# Fitting a nanobody to an S4 domain protein

The surface this nanobody covers combines a hydrophobic patch, formed by strands and loops, with a helix that carries both nonpolar and acidic side chains. It belongs to an RNA-binding S4 domain-containing protein from Actinomycetes. None of these binders was made or tested; all structures and binding effects are computed.

Target sequence: MSADETLEVPIRDESIRLGQLLKLAGVVENGALAREVIEAGAVNVGGEVENRRGRQVAPGETVLFDGEEFGLPTVELTPVQE

Starting nanobody: DVQLVESGGGLVQAGGSLRLSCAASGFTSRDLWLYWGRQAPGKGREWVSFIFVHSGSPAYASSVKGRFTISRDNAKNTLYLQMNNLKPEDTALYYCAKLYFYNGRLRLSWGQGTQVTVSS

Modelled complex:
């Protein structure tokens, strides 16, 4: 799966919770919306839908926000260590 | 109700510029992305540019990067697309859209579009 856009997201630790990644990337305003979006199945990690906002994500893992069912771009979020 | 209304399209010569506007009834904390898309006659829809509502970070399709600029004016609830160095292949119906979360689901709303025609 190829993304239409890739965004690098600087993180301080070795990994970040998926919900916090969405907030830090600016996809959602707050943790409650992050949870709703993730539980709705809009986010893939490692090529599979991820339903848990607490999923730890490290650099090198592919996180996709998939808008294709709406005709929208697919966006890759890539954590990078600060 | 119509929540998104595009304007600013028209006929322009290649190399010219246009600025499109998208008037919205309002933006909320549940809006995620604002988009410009386009559809040429007999072709599928393609995305052109989007902006994350909360960070304001823009993104562009490779075919328009460096020529088009997305922006918004929150006080006026208006999304813009500045199109420079227009080419005949940019001819299309341009529409704005928003992706938002409503009633447990992601939803998409879009406007009716504004026509852009680029002549050689």
């Amino acid at each position: 799966m190829s993304a239409d856009e890739t965004l690098e997201v600087p993180i301080r630790d070795e990994s970040i919770r998926l919900g916090q990644l969405l907030k830090l990337a600016g996809v959602v305003e707050n943790g409650a919306l992050a949870r709703e979006v993730i539980e709705a199945g809009a986010v893939n990690v490692g090529g599979e839908v991820e339903n848990r906002r607490g999923r730890q994500v490290a650099p090198g893992e592919t996180v996709l926000f998939d808008g294709e069912e709406f005709g929208l771009p697919t966006v890759e979020l890539t954590p990078v260590q600060e | 109700d119509v929540q998104l209304v595009e304007s600013g399209g028209g006929l322009v010569q290649a190399g010219g510029s246009l600025r499109l506007s998208c008037a919205a009834s309002g933006f909320t904390s549940r809006d995620l992305w604002l988009y410009w898309g386009r559809q040429a006659p007999g072709k599928g829809r393609e995305w052109v540019s989007f902006i994350f509502v909360h960070s304001g970070s823009p993104a562009y399709a490779s075919s328009v990067k460096g020529r088009f600029t997305i922006s918004r004016d929150n006080a006026k609830n208006t999304l813009y697309l500045q199109m420079n160095n227009l080419k005949p292949e940019d001819t299309a119906l341009y529409y704005c859209a928003k992706l938002y979360f409503y009633n447990g689901r992601l939803r998409l709303s879009w406007g009716q579009g504004t026509q852009v025609t680029v002549s050689s």

Residues are numbered sequentially along each chain, without an antibody numbering scheme. All mutations are in the binder, and each candidate is compared with its parent, the best design so far.

## Phe101Val and Arg107Tyr

What happens when CDR3 takes Phe101Val and Arg107Tyr together?

Prediction: The pair is favored by the calculation, and this candidate becomes the parent. Phe101 lies against target Leu33, Glu36, Val37 and Ala40; the smaller valine keeps only Glu36 and Val37. Tyr107 grazes target Phe70, whereas arginine has no lasting contact. The backbones of binder Asn103 and Gly104 gain hydrogen bonds to target Glu36, suggesting that the loop settles better against the helix, though neither mutation can be credited alone.

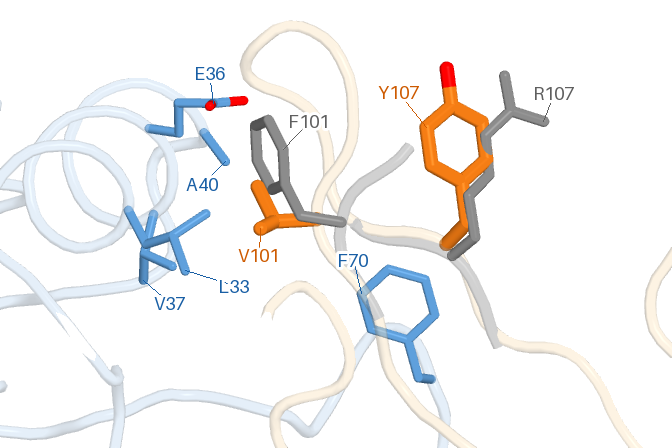
Phe101Val and Arg107Tyr, with old side chains gray, new ones orange, and target Leu33, Glu36, Val37, Ala40 and Phe70 blue. Only one of the repeated predictions is pictured each time, with dashes for its possible hydrogen bonds; a bond that most other predictions lack is treated as absent in the text.

## Leu108Ile

Does moving a side-chain branch in CDR3, through Leu108Ile, matter?

Prediction: Computed affinity is about the same, so the parent stays. Isoleucine keeps leucine's contact with target Phe70 and also reaches Leu72, but the added packing brings no evident benefit.

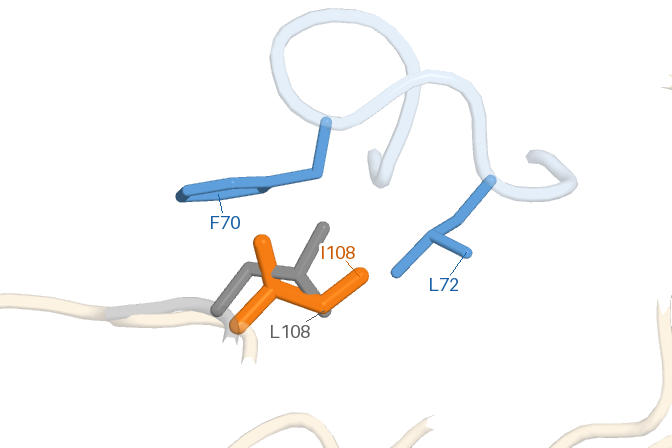
Leu108Ile beside target Phe70 and Leu72.

## Leu99Phe and Leu108Ile

What if Leu108Ile is joined by Leu99Phe, also in CDR3?

Prediction: The combination is predicted to be harmless, but offers no gain and is not kept. Phe99 covers target Phe65, Phe70 and Leu72 just as leucine does, while Ile108 trades target Phe70 for Leu72. The patch appears to accept either hydrophobic side chain at binder position 99.

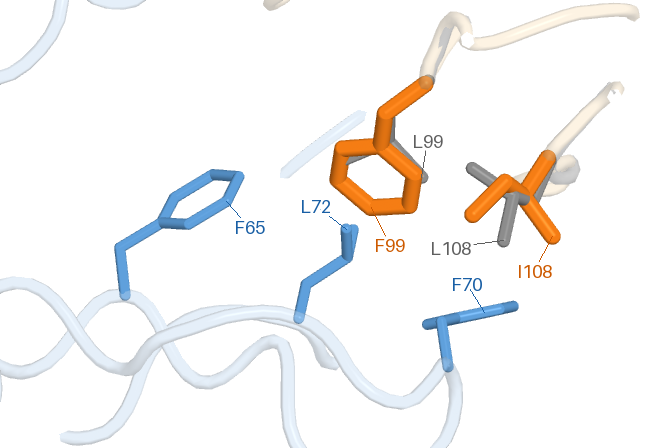
Leu99Phe and Leu108Ile with target Phe65, Phe70 and Leu72.

## Gly104Tyr and Leu106Asp

How does CDR3 respond to Gly104Tyr with Leu106Asp?

Prediction: Modelled affinity decreases sharply, and the candidate cannot be placed reliably on the target. In the parent, the Gly104 backbone hydrogen-bonds to target Glu36, and Leu106 rests on target Phe70. A bulky tyrosine could crowd the loop, and aspartate would bring charge to a nonpolar contact; either might be responsible.

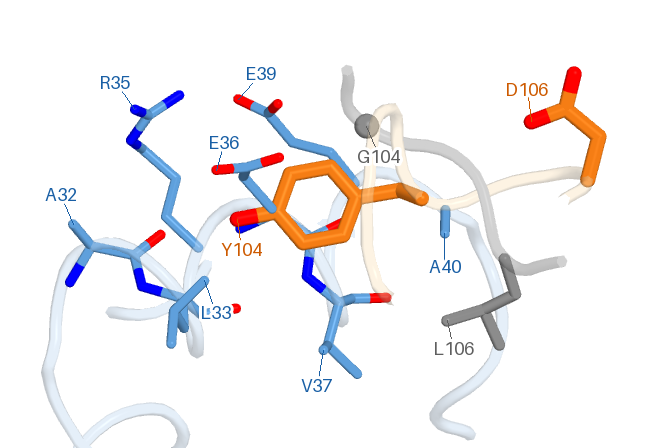
Gly104Tyr and Leu106Asp overlaid on the parent's pose, near target residues including Leu33, Glu36, Glu39 and Ala40.

## Ser55Arg and Leu99Tyr

What comes of pairing Ser55Arg in CDR2 with Leu99Tyr in CDR3?

Prediction: This candidate comes out far behind in the calculation, with no dependable binding arrangement. The parent's Ser55 skims target Ala25 and Gly26, while its Leu99 sits among target Phe65, Phe70 and Leu72. Since phenylalanine is tolerated at 99, burying tyrosine's hydroxyl is a likelier problem than the ring itself. The long, charged Arg55 could also be at fault.

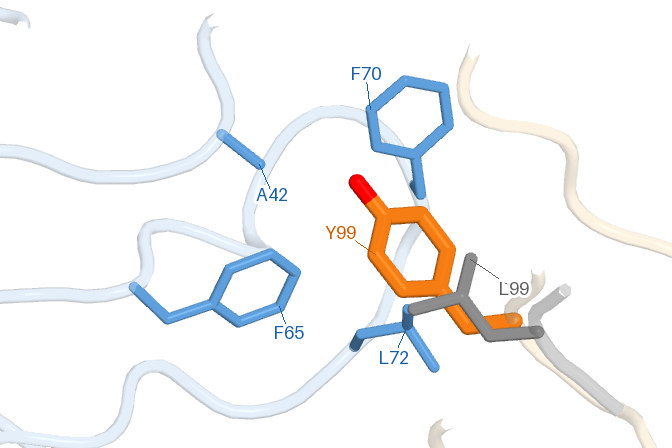
Leu99Tyr with target Ala42, Phe65, Phe70 and Leu72.

## Phe50Thr and Arg105Gln

Where do Phe50Thr in CDR2 and Arg105Gln in CDR3 leave the design?

Prediction: Together they are expected to impair binding. Phe50 covers target Pro73 and Val75, but threonine only brushes Pro73, and binder Phe52 loses target Val27. Position 105 makes glancing contact with target Ala40 either way, so lost aromatic packing is the more plausible cause.

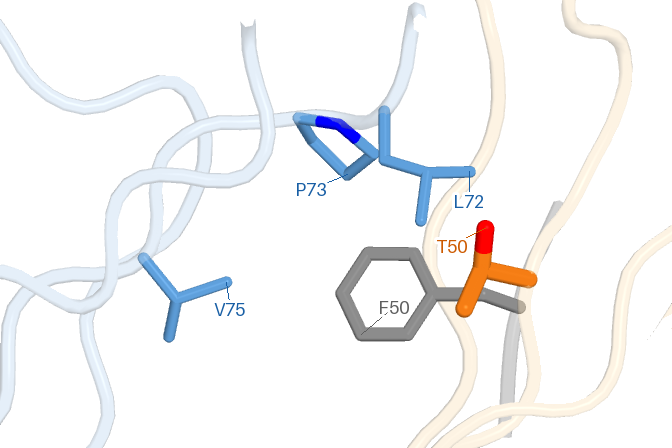
Phe50Thr near target Leu72, Pro73 and Val75.

## Tyr102Leu and Leu108Thr

What is the effect of Tyr102Leu and Leu108Thr in CDR3?

Prediction: Computed affinity increases, and both mutations are carried forward. Leu102, like tyrosine, hardly reaches target Glu36, and Thr108 retains leucine's contact with target Phe70. Elsewhere, binder Ser55 settles against target Gly26. These small changes do not clearly explain the gain or show which mutation supplies it.

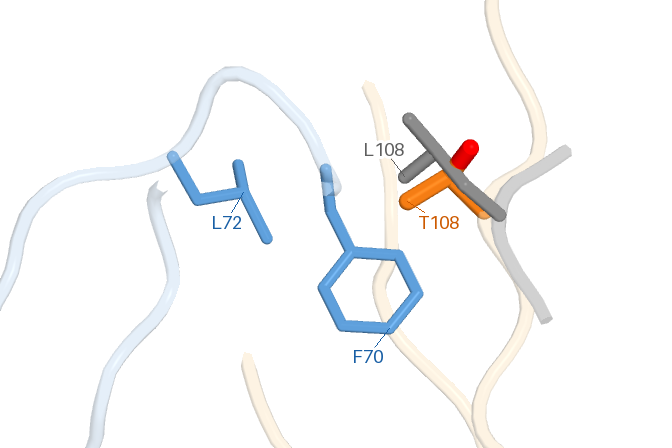
Leu108Thr beside target Phe70 and Leu72.

## Tyr35Val

How does the smaller side chain of Tyr35Val fare in CDR1?

Prediction: The calculation puts it about level with the parent, and tyrosine stays. Valine preserves the contact with target Leu72 and adds Pro73. Binder Trp47 gains a hydrogen bond to target Asp4 and binder Trp110 reaches target Leu72, while binder Leu99 loses target Phe65. The gains and losses may offset each other.

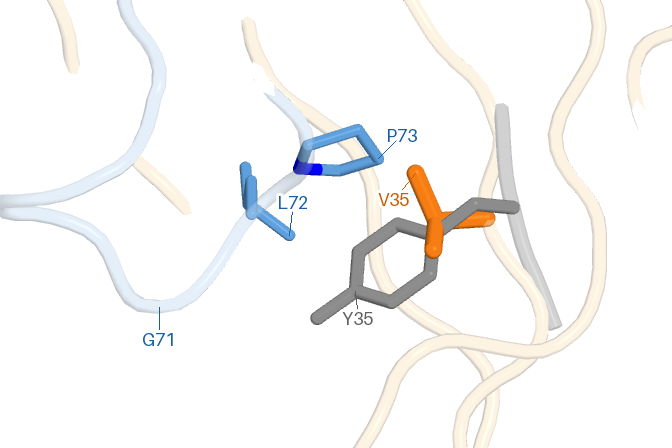
Tyr35Val with target Gly71, Leu72 and Pro73.

## His54Ser

What does His54Ser do in CDR2?

Prediction: It is disfavored by the calculation. Histidine lies along target Gly26, Val28 and Glu29; serine gives up Gly26 but hydrogen-bonds to the Val28 backbone. Farther away, binder Val101 loses target Val37, and binder Asn103 loses its bond to target Glu36. The new hydrogen bond apparently does not cover these losses.

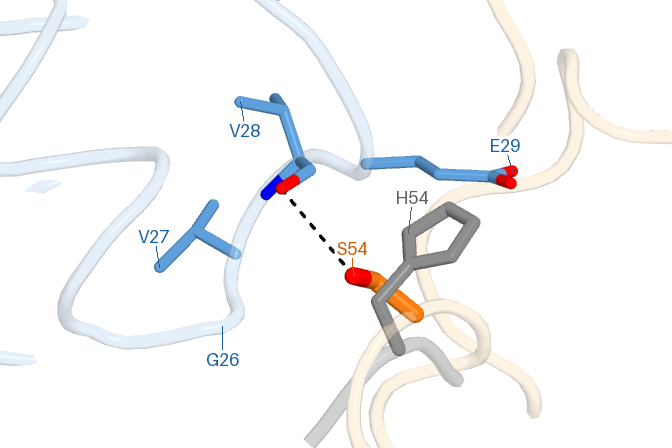
His54Ser beside target Gly26, Val27, Val28 and Glu29.

## His54Arg

And His54Arg at the same position?

Prediction: Arginine is predicted to be very harmful. It meets the same target residues as histidine, Gly26, Val28 and Glu29. Binder Gly104 loses its backbone bond to target Glu36, although binder Leu32 and Val101 gain contact with target Leu33. The contacts do not account for so large a drop, but histidine's compact ring may fit here better than either replacement.

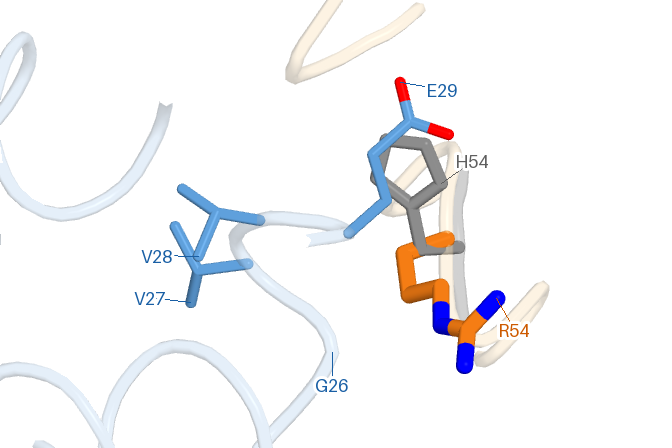
His54Arg with the target loop from Gly26 to Glu29.

## Arg30Asn and Leu102Val

What follows from Arg30Asn in CDR1 plus Leu102Val in CDR3?

Prediction: Expected affinity decreases. Arg30 forms a salt bridge with target Glu36 and leans on target Leu33; the shorter, neutral asparagine loses the bridge and scarcely reaches Leu33. Position 102 stays at the margin of target Glu36. The lost charge pairing is the likelier explanation, though it is not tested separately.

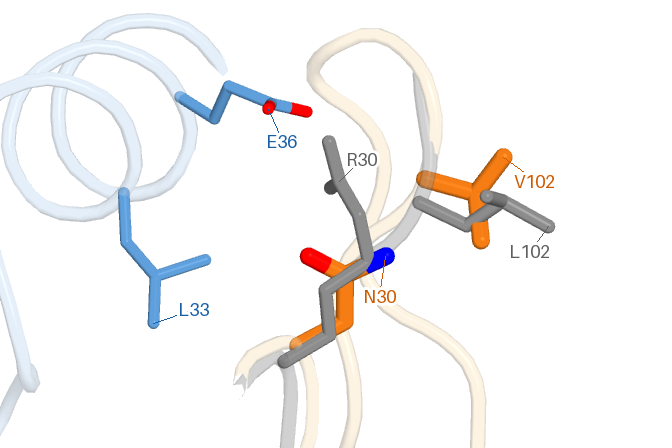
Arg30Asn and Leu102Val with target Leu33 and Glu36.

## Trp33Gly and Tyr35Gln

How does a CDR1 carrying Trp33Gly and Tyr35Gln compare?

Prediction: It comes out behind the parent in the calculation. Trp33 spans target Phe65, Leu72, Pro73 and Val75, and glycine holds none of them steadily. Gln35 still meets target Leu72, but binder Phe50 loses target Glu5 and Val75, and binder Leu99 loses target Phe70. Removing the broad indole ring probably costs both direct packing and support for its neighbors.

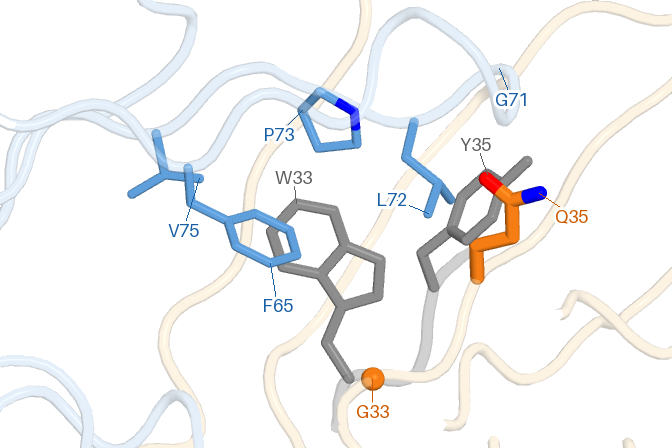
Trp33Gly and Tyr35Gln with target Phe65, Gly71, Leu72, Pro73 and Val75.

## Tyr107Asn

Does Tyr107Asn in CDR3 make a difference?

Prediction: The mutation is predicted to impair binding. Neither side chain has a lasting target contact here, so direct packing offers no explanation. Binder Val101 shifts from target Val37 to Leu33, and binder Asn103 loses its bond to target Glu36, hinting that tyrosine helps shape the loop.

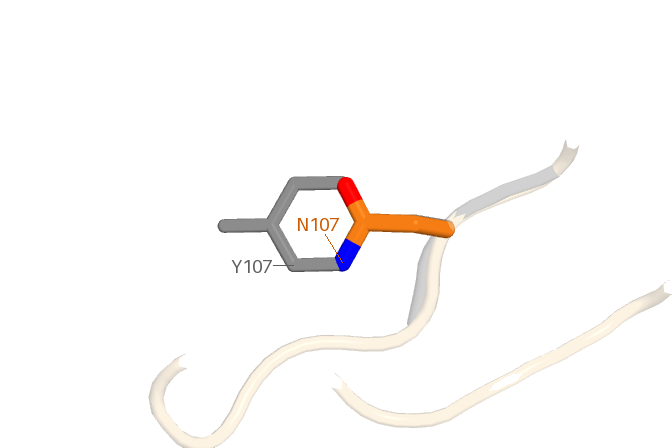
Tyr107Asn, with no target residue near enough to be drawn.

## Ser29Ala and Leu32Asn

What about Ser29Ala and Leu32Asn, both in CDR1?

Prediction: The pair is strongly disfavored by the calculation, which finds no trustworthy placement. In the parent, Ser29 lightly touches target Glu29 and Leu33, while Leu32 rests against target Val37. Putting a polar amide at that hydrophobic contact may be the larger disturbance.

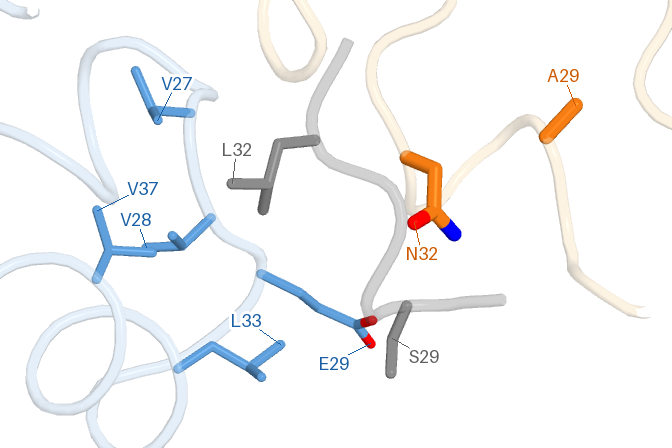
Ser29Ala and Leu32Asn superimposed on the parent's pose, with target Val27, Val28, Glu29, Leu33 and Val37.

## Leu106Gly

What happens with Leu106Gly alone in CDR3?

Prediction: Modelled affinity decreases steeply, and the binder's position becomes uncertain. Leu106 nestles against target Ala42 and Phe70 in the parent. Glycine removes that side chain and may loosen the loop. A need for hydrophobic bulk here would also fit the earlier candidate containing Leu106Asp.

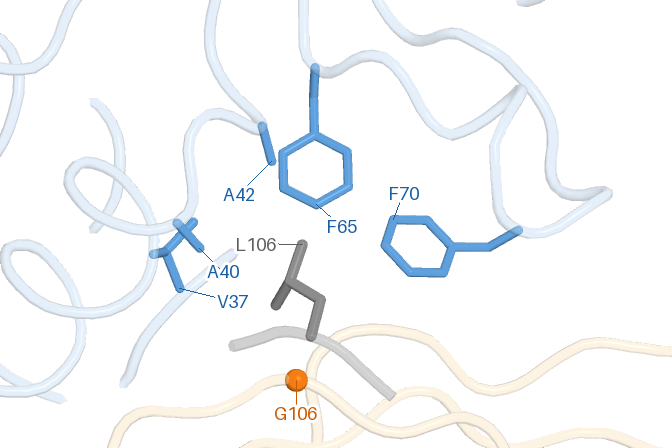
Leu106Gly laid onto the parent's pose, with target Val37, Ala40, Ala42, Phe65 and Phe70.

## Gly104Ser

How does Gly104Ser in CDR3 fare?

Prediction: Serine is predicted to improve binding and is kept. It preserves glycine's backbone hydrogen bond to target Glu36 and adds a bond to target Glu39, although binder Trp47 loses contact with target Asp4. A small hydrogen-bond donor seems to suit this acidic stretch of helix, where tyrosine may be too large.

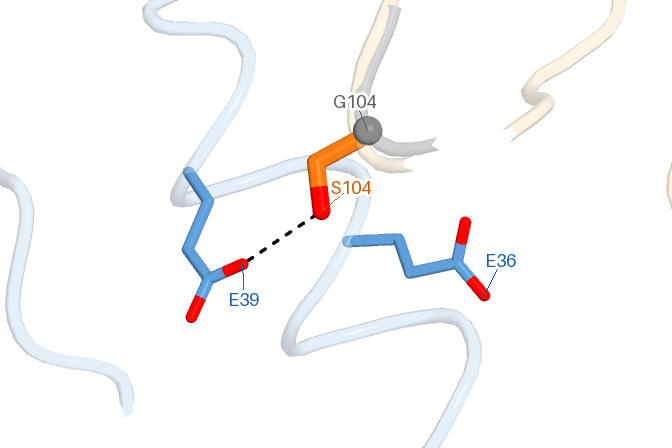
Gly104Ser beside target Glu36 and Glu39.

## Phe101Val, Tyr102Leu, Gly104Ser, Arg107Tyr and Leu108Thr

The best design carries these five CDR3 mutations. It comes out far ahead of the start in the prediction, with moderate confidence in its modelled interface.

Final nanobody: DVQLVESGGGLVQAGGSLRLSCAASGFTSRDLWLYWGRQAPGKGREWVSFIFVHSGSPAYASSVKGRFTISRDNAKNTLYLQMNNLKPEDTALYYCAKLYVLNSRLYTSWGQGTQVTVSS

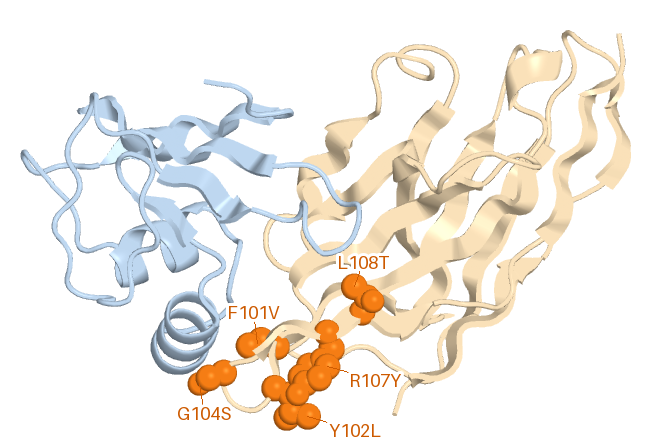
The final complex, with the target pale blue, the binder pale orange and side chains that differ from the start as orange spheres.

## What does this target want from a binder?

The predictions favor hydrophobic cover over target Phe65, Phe70, Leu72, Pro73 and Val75, supplied by binder Trp33, Phe50, Phe52, Leu99 and Leu106. Binder positions 35 and 108 are more permissive, accepting valine and isoleucine respectively, and Thr108 belongs to a favored pair.

Along the target helix, they favor polar partners for Glu36 and Glu39: a salt bridge from binder Arg30, backbone hydrogen bonds from CDR3, and a small donor at binder position 104. Nearby, binder Val101 suffices for packing when paired with Tyr107. The calculation also prefers binder His54 to serine or arginine, and Tyr107 to asparagine despite its lack of steady contact.

The changes to avoid, on these predictions, are stripping away large hydrophobic side chains and disturbing the CDR3 backbone near target Glu36. Paired mutations also caution against polar groups at binder positions 32, 99 and 106, and against bulk at 104.